The target was a monooxygenase from Actinomycetota.

Target sequence: MKLLQVNYGRALAKDDDEQAARLMQSAIKIAGVRGLLWKIWIYDDEERMAGGIYLFDSEENARNWGDEVLEKSLKLHPGISDITKRYSDIDGDLTRITRGPVAAAPE

Starting nanobody, numbered sequentially along its chain: EVQLVESGGGLVQPGGSLTLSCAASGFTFSFALMAWYRQAPGKKRELVAWILADGEPGYMKSVKGRFTISRDNAKNSVYLQMNSLRAEDTAVYYCAAVGRGEGELYWGQGTLVTVSS

This is the structural model for those sequences.
């Protein structure tokens, strides 16, 4: 498994109606991204920041999304700046002790 | 192969009601996120409502309170109950399913809903 952390500047507030509509449509498409186990969507309107925490089943699938698709997708939205990405391994044993959501959904 | 077949479209007067159905095959329906989109003439296709695998529904602001999405996993079907219809709801309605691991939506052929006096 591979964790992808993304942060970026977002000038529009969370409650902007057109942005909310675009983000909902993106969330539905992202739900089908290859190898994505889950995504947590994050934001801080006071700091004008937003981002996501993605868990992928593999580094290959994480990098296919993060390196090939994500920046192009974000640049289509108004007010997006300063995109940063970090790929991390997960310590499975420590994470399970603290009940981190690293297990895939049952299938 | 994935197939989504919409039905139930038609002509209805403002204030009226209509129920759309979507029969699905070719994937594990009970695990899928399902959605309805619509496309009015000359406009982009837009999200209307969605329903998670566990049955939790969600709605865009323009239809919340008027439309109800539901699913029947035993029949591999998703439904859209449309009440208090308005002229602005006139569109071709598409059933959609989230593609597993390919980053794409699967689409039906659409069913036309016309709201006119």
């Amino acid at each position: 498994m591979k964790l992808l952390q993304v942060n970026y500047g977002r000038a529009l507030a969370k409650d902007d109606d057109e942005q909310a509509a675009r983000l909902m449509q993106s969330a539905i498409k992202i739900a089908g991204v290859r190898g994505l186990l889950w995504k947590i969507w994050i934001y801080d309107d006071e700091e004008r920041m937003a981002g996501g925490i993605y868990l992928f089943d593999s580094e290959e699938n994480a990098r296919n999304w993060g390196d090939e698709v994500l920046e192009k997708s974000l640049k289509l939205h108004p007010g997006i700046s300063d995109i940063t990405k970090r790929y991390s391994d997960i310590d499975g044993d420590l994470t399970r002790i603290t009940r981190g959501p690293v297990a895939a959904a049952p299938e | 192969e994935v197939q989504l077949v919409e039905s139930g479209g038609g002509l209805v007067q403002p204030g009226g009601s209509l129920t759309l159905s979507c029969a699905a095959s070719g994937f594990t329906f009970s695990f899928a996120l399902m959605a309805w989109y619509r496309q009015a003439p000359g406009k982009k296709r837009e999200l209307v409502a969605w329903i998670l695998a566990d049955g939790e529904p969600g709605y865009m602001k323009s239809v919340k309170g008027r439309f109800t999405i539901s699913r029947d996993n035993a029949k591999n079907s998703v439904y859209l109950q449309m009440n208090s219809l308005r002229a602005e709801d006139t569109a071709v309605y598409y059933c959609a399913a989230v593609g597993r691991g390919e980053g794409e939506l699967y689409w039906g052929q659409g069913t036309l809903v016309t709201v006119s006096s």

Every binding outcome below rests on a computed assessment of a predicted structure, and nothing was measured.

## Round 1

The mutant carrying tryptophan 50 to tyrosine, glycine 103 to arginine and leucine 105 to methionine was predicted to bind far less avidly than the starting design. Trp50 in CDR2 had rested against the target's Met24 and Ile28. In CDR3, Gly103 had hydrogen-bonded backbone to backbone with target Gly32, and Leu105 had grazed target Ile28 and Lys29. The mutant could not be placed reliably, and no single mutation could be blamed.

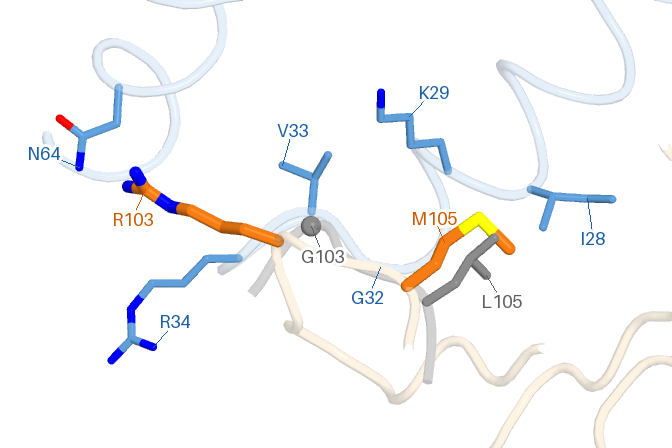
Glycine 103 to arginine and leucine 105 to methionine near target Ile28, Lys29 and Gly32, with old side chains gray, new ones orange and target residues blue. Throughout, dashed lines are the polar contacts of just the one model drawn; a bond that most other predictions lack is treated as absent in the text.

## Round 2

Glycine 103 to tyrosine gave a binder that was likely on par with the running best. The backbone bond to target Gly32 gave way to packing against target Lys29, Ile30, Val33, Trp65 and Val69 and a hydrogen bond to Ser73. Binder Val98 also reached target Ile28, while binder Gly101 lost its bond to target Arg34. Gains and losses may have cancelled, and glycine stayed.

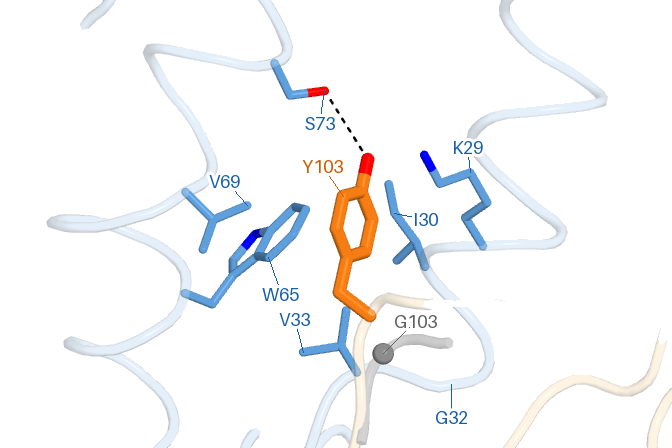
Glycine 103 to tyrosine near target Lys29, Val33, Trp65, Val69 and Ser73.

## Round 3

Arginine 100 to lysine, in CDR3, was modeled next and appeared to leave binding unaffected. Arg100 had only brushed the target's Gly32 and Glu107, and lysine made no lasting contact. Exchanging positive side chains at the rim probably mattered little, and the starting design remained the running best.

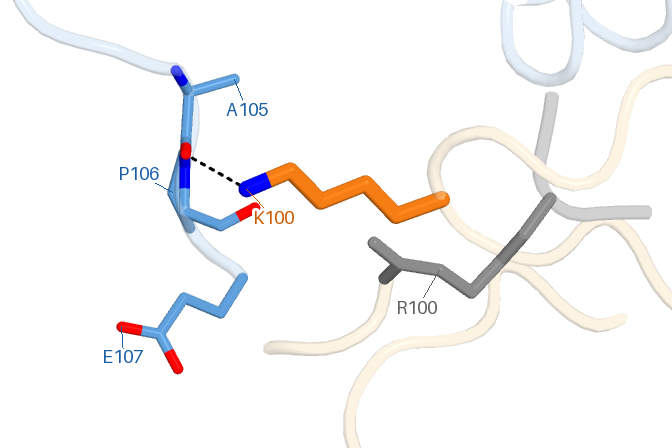
Arginine 100 to lysine near target Ala105, Pro106 and Glu107.

## Round 4

As far as predicted binding went, leucine 105 to tyrosine was beneficial. Where leucine had skimmed the surface, tyrosine packed against target Lys29 and Gly32 and hydrogen-bonded to the backbone of Lys29 and Val33. A ring tipped with a hydroxyl plausibly suited this helix end, where backbone groups lie exposed. Binder Gly101 also switched its bond from target Arg34 to Gly35, and binder Glu102 gained a backbone bond to target Arg34. The mutant became the running best.

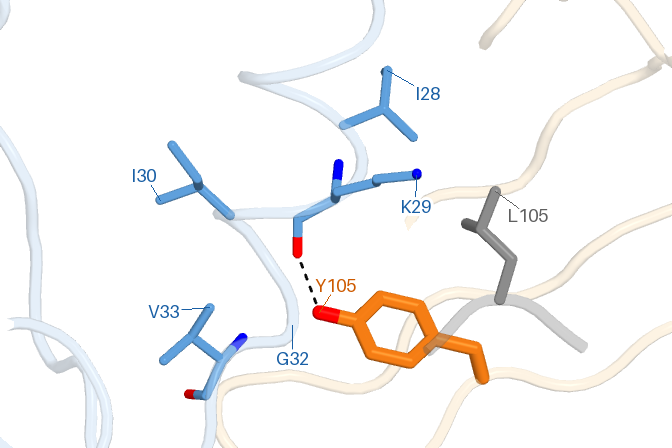
Leucine 105 to tyrosine near target Lys29, Gly32 and Val33.

## Round 5

The tryptophan 50 to phenylalanine mutant was expected to bind much as the running best did. The smaller ring still covered target Met24 and Ile28, suggesting that this hydrophobic patch did not require tryptophan's full size. Binder Glu102 lost its bond to target Arg34, and the mutation was not kept.

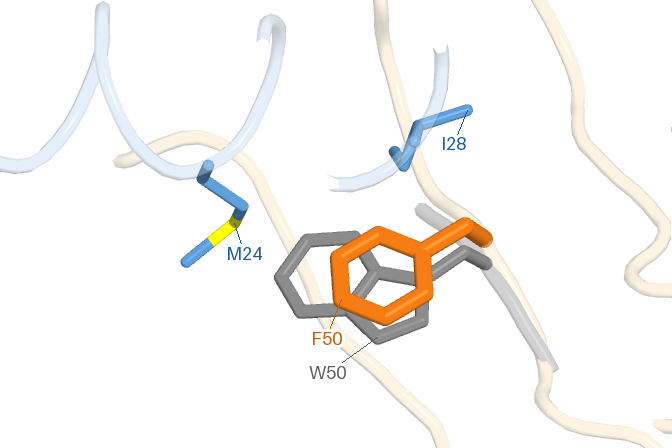
Tryptophan 50 to phenylalanine near target Met24 and Ile28.

## Round 6

Arginine 100 to phenylalanine, glutamate 102 to glutamine and glycine 103 to leucine gave a binder predicted to be far poorer than the running best. Glu102 and Gly103 had made backbone bonds to target Arg34 and Gly32, respectively, but no dependable complex emerged for the mutant. The loop's fit may have been disturbed, though the mutations could not be separated.

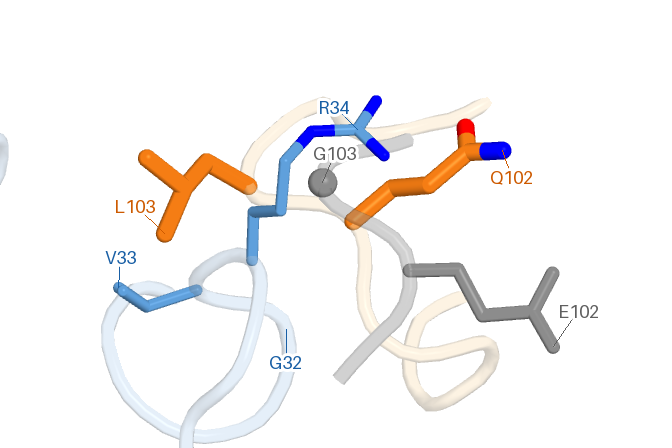
Glycine 103 to leucine and glutamate 102 to glutamine, overlaid on the earlier design's pose near target Gly32, Val33 and Arg34.

## Round 7

Tryptophan 50 to tyrosine, glutamate 102 to asparagine and tyrosine 105 to leucine were modeled together and appeared to impair binding. Tyr50 preserved the packing on target Met24 and Ile28, but Asn102 made only glancing contacts, and Leu105 met target Lys29 without tyrosine's hydrogen bonds. Binder Val98 and Gly101 changed partners, and Gly103 lost its bond to target Gly32. The cost probably lay in CDR3, and the running best stood.

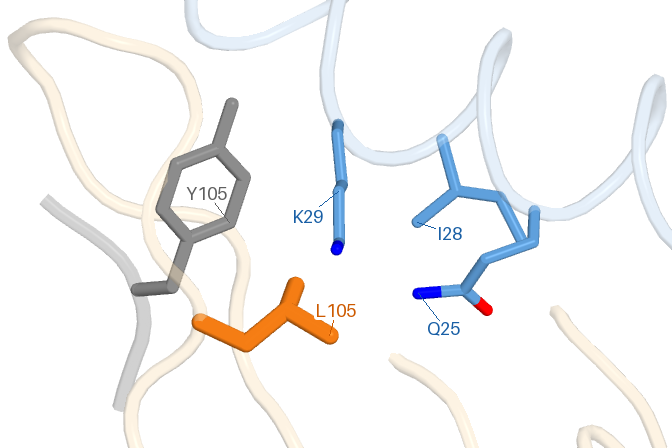
Tyrosine 105 to leucine near target Gln25, Ile28 and Lys29, with the old binder overlaid on the new pose.

## Round 8

For predicted binding, the combination of glycine 103 to alanine, glutamate 104 to aspartate and tyrosine 105 to isoleucine was severely detrimental. Gly103 and Tyr105 had both bonded to the target's backbone, whereas Glu104 had hardly reached target Gly32. With no trustworthy placement for the mutant, the contacts could not show which change mattered.

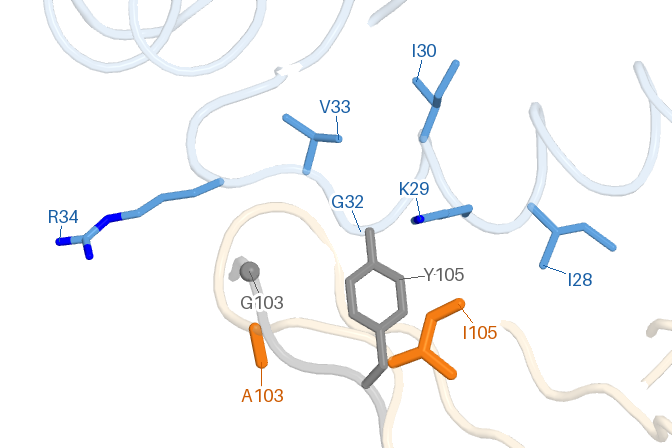
Tyrosine 105 to isoleucine and glycine 103 to alanine near target Ile28 through Arg34.

## Round 9

The variant with glycine 101 to asparagine, glutamate 104 to leucine and tyrosine 105 to alanine was computed to bind less strongly than the running best. Asn101 still bonded to the backbone of target Gly35, and position 104 stayed marginal. Ala105, however, kept none of tyrosine's contacts, and binder Glu102 lost its bond to target Arg34. These uncompensated losses offered a plausible explanation.

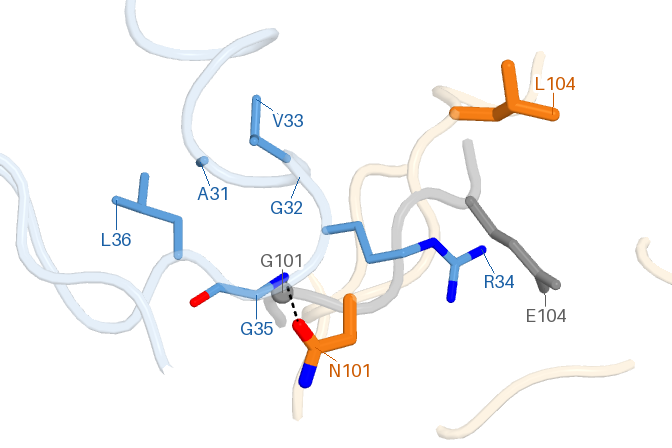
Glycine 101 to asparagine and glutamate 104 to leucine near target Ala31 through Leu36.

## Round 10

The mutant carrying phenylalanine 31 to lysine, arginine 100 to tyrosine and tyrosine 105 to valine was predicted to bind more avidly than the running best. Position 31 in CDR1 had no stable contact before or after. Val105 gave up tyrosine's contacts, and binder Glu102 lost its bond to target Arg34. In exchange, Tyr100 packed against target Ala31, which arginine had only grazed, and binder Gly101 added a backbone bond to the same alanine.

A ring lying over that small nonpolar residue may have outweighed the losses, although no variant tested it alone. All three mutations were carried forward.

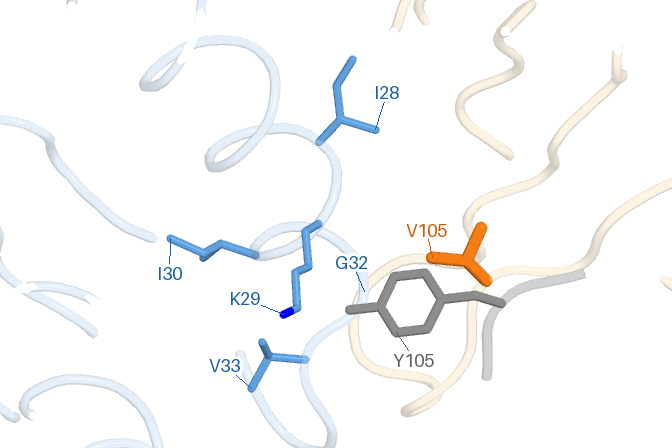
Tyrosine 105 to valine near target Ile28, Lys29, Gly32 and Val33.

## Round 11

Glycine 101 to glutamate gave a binder expected to be far poorer than the running best. Gly101 had bonded to the backbone of target Ala31 and Gly35, and the mutant found no convincing binding position. Such a close approach between backbones may have left little room for a long, charged side chain.

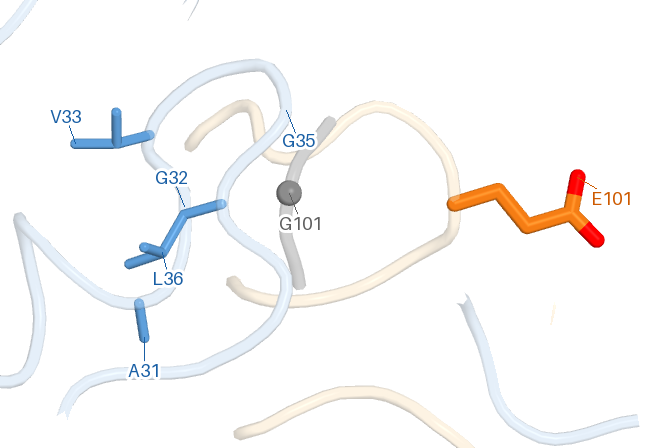
Glycine 101 to glutamate, overlaid on the earlier design's pose near target Ala31 and Gly35.

## Round 12

Glycine 103 to proline, when modeled, appeared to impair binding greatly. Glycine's backbone had bonded to target Gly32, whereas the mutant yielded no reliable complex. Proline lacks an amide hydrogen and restricts the backbone's shape, and either property could have disrupted this pairing.

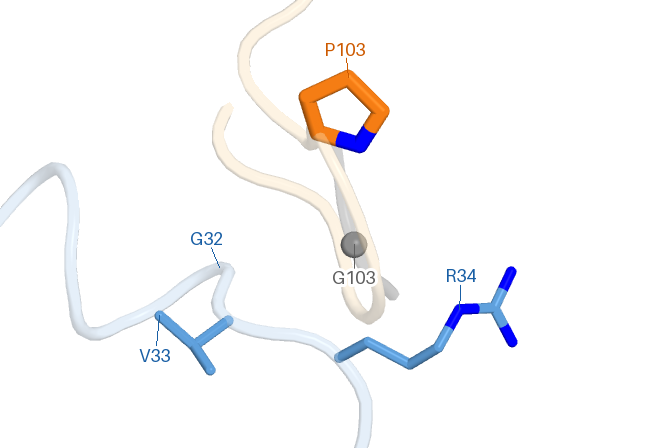
Glycine 103 to proline, overlaid on the earlier design's pose near target Gly32, Val33 and Arg34.

## Round 13

As far as computed binding went, glutamate 102 to valine was highly detrimental. The mutant could not be placed with confidence, a result that Glu102's faint contacts with target Gly32, Val33 and Arg34 did not explain. Valine, which branches close to the backbone, may have altered the loop's shape.

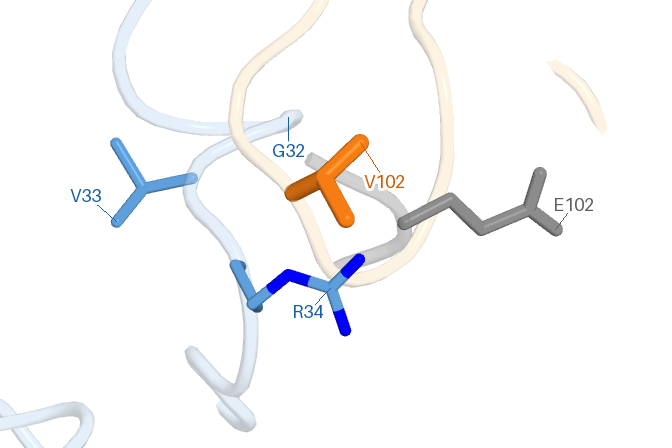
Glutamate 102 to valine, overlaid on the earlier design's pose near target Gly32, Val33 and Arg34.

## Round 14

The glycine 101 to leucine variant was predicted to bind far less strongly than the running best. Leucine packed against target Gly35 and Leu37, but glycine's backbone bonds disappeared, and binder Tyr100 no longer rested on target Ala31. New hydrophobic contact apparently could not replace the loop's close fit.

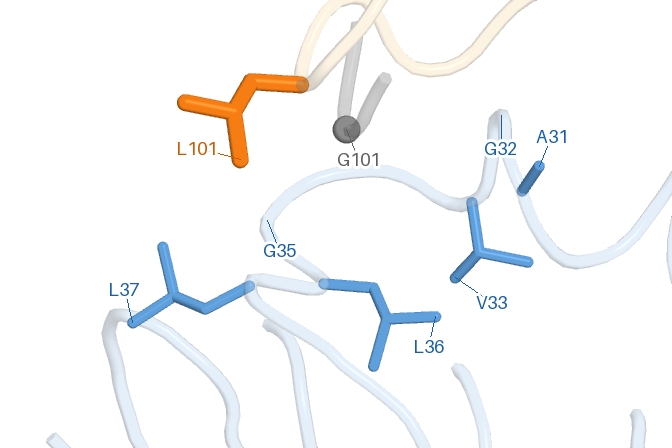
Glycine 101 to leucine near target Ala31, Gly35 and Leu37.

## Round 15

The mutant with threonine 28 to isoleucine, tryptophan 50 to tyrosine and glycine 103 to asparagine was expected to bind far less avidly than the running best. Thr28 in CDR1 had made no persistent contact, unlike Trp50 and Gly103. The latter positions were therefore likelier causes, but no credible complex was available to confirm this.

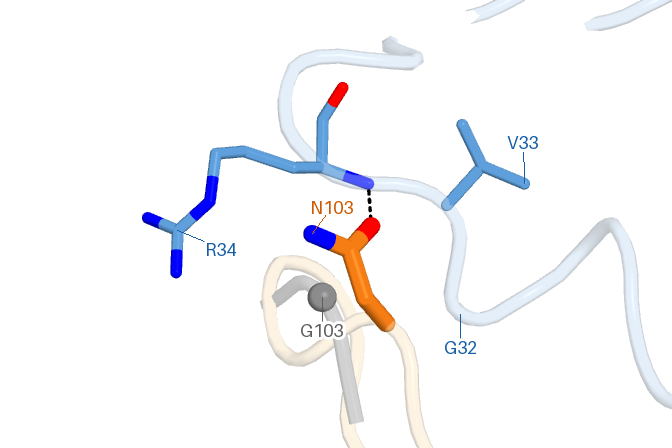
Glycine 103 to asparagine near target Gly32, Val33 and Arg34.

## Round 16

Valine 98 to tryptophan gave a binder predicted to be much poorer than the running best. Val98 in CDR3 had sat against target Ala31, and the mutant had no well-defined position on the target. The large indole ring was probably too bulky for the space.

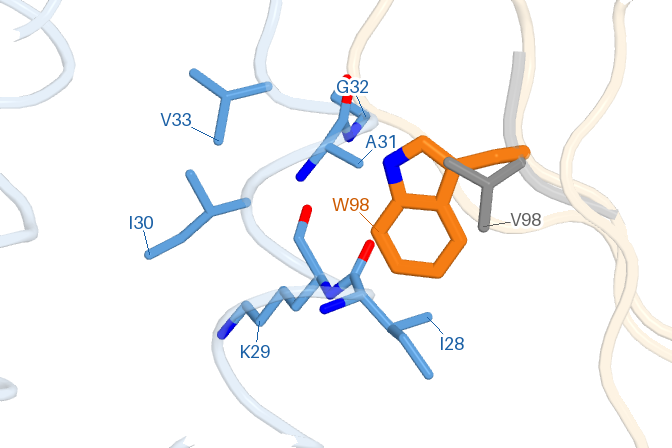
Valine 98 to tryptophan, overlaid on the earlier design's pose near target Ile28 through Val33.

## Round 17

Tryptophan 50 to tyrosine, glycine 103 to valine and glutamate 104 to serine were modeled together and appeared to impair binding severely. The original residues had contacted target Met24, Ile28 and Gly32, while the mutant's placement was uncertain. Since Tyr50 had kept its packing in round 7, suspicion fell more on Val103, though it was not tested alone.

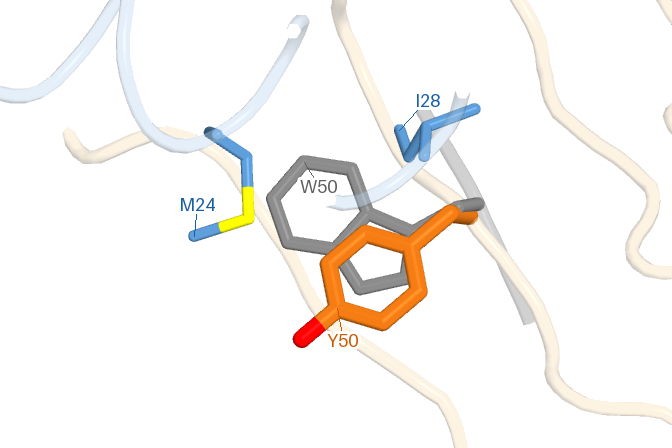
Tryptophan 50 to tyrosine near target Met24 and Ile28.

## Round 18

For predicted binding, glycine 99 to glutamine was beneficial. Both residues made only light contact with target Ala31 and Gly32, so the contacts did not explain the gain. This CDR3 mutation was carried into the running best.

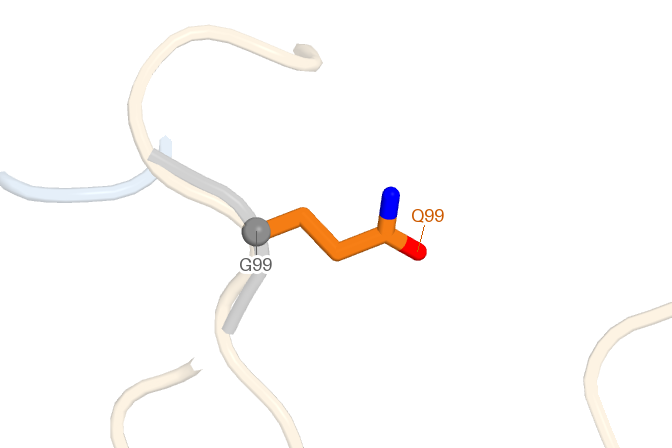
Glycine 99 to glutamine, with no target residue close enough to be drawn.

## Round 19

The valine 98 to tyrosine variant was computed to bind less strongly than the running best. Tyrosine packed against target Ile28 and Lys29 in place of Ala31. Together with round 16, this suggested that a compact side chain fitted here better than an aromatic one, and valine stayed.

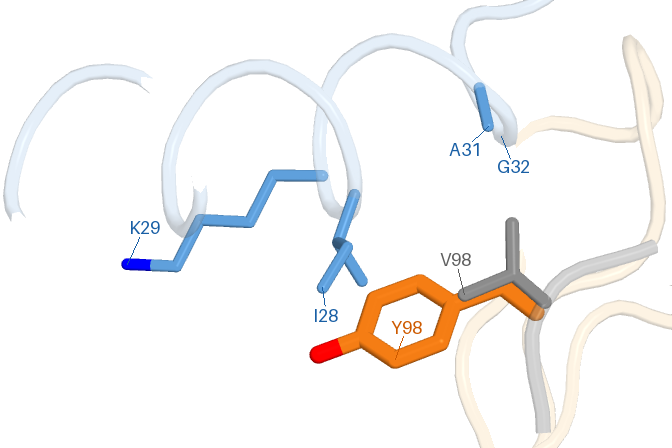
Valine 98 to tyrosine near target Ile28, Lys29, Ala31 and Gly32.

## The final design

The best design overall came from round 18: EVQLVESGGGLVQPGGSLTLSCAASGFTFSKALMAWYRQAPGKKRELVAWILADGEPGYMKSVKGRFTISRDNAKNSVYLQMNSLRAEDTAVYYCAAVQYGEGEVYWGQGTLVTVSS

It differed from the start by phenylalanine 31 to lysine, glycine 99 to glutamine, arginine 100 to tyrosine and leucine 105 to valine. Its predicted binding was far better than the start's, and its interface was modeled with moderate confidence.

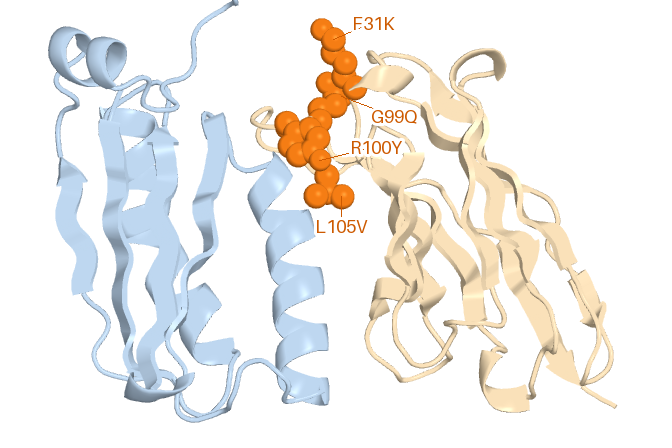
The whole final complex, with the target pale blue, the binder pale orange and the side chains that differ from the start as orange spheres.

The predictions favored a binder that covered the target's helix with hydrophobic side chains. Binder Leu33, Leu47 and Trp50 gathered around target Met24 and Ile28, binder Met60 met target Ala21, and binder Lys61 formed a salt bridge with target Asp17. Of these, only position 50 was varied, and phenylalanine served about as well as tryptophan.

In CDR3, the predictions favored compact Val98 and aromatic Tyr100 against target Ala31, glutamine at 99, and glycines at 101 and 103 to pair with the backbone of target Ala31, Gly32 and Gly35. Tyrosine at binder position 105 helped, but was dispensable in the combination that introduced Tyr100. The changes to avoid were large rings at 98, glutamate or leucine at 101, valine at 102 and proline at 103. Among variants that replaced Gly103, only the tyrosine mutant held level, so the predictions favored preserving the close backbone fit between this loop and the end of the target's helix.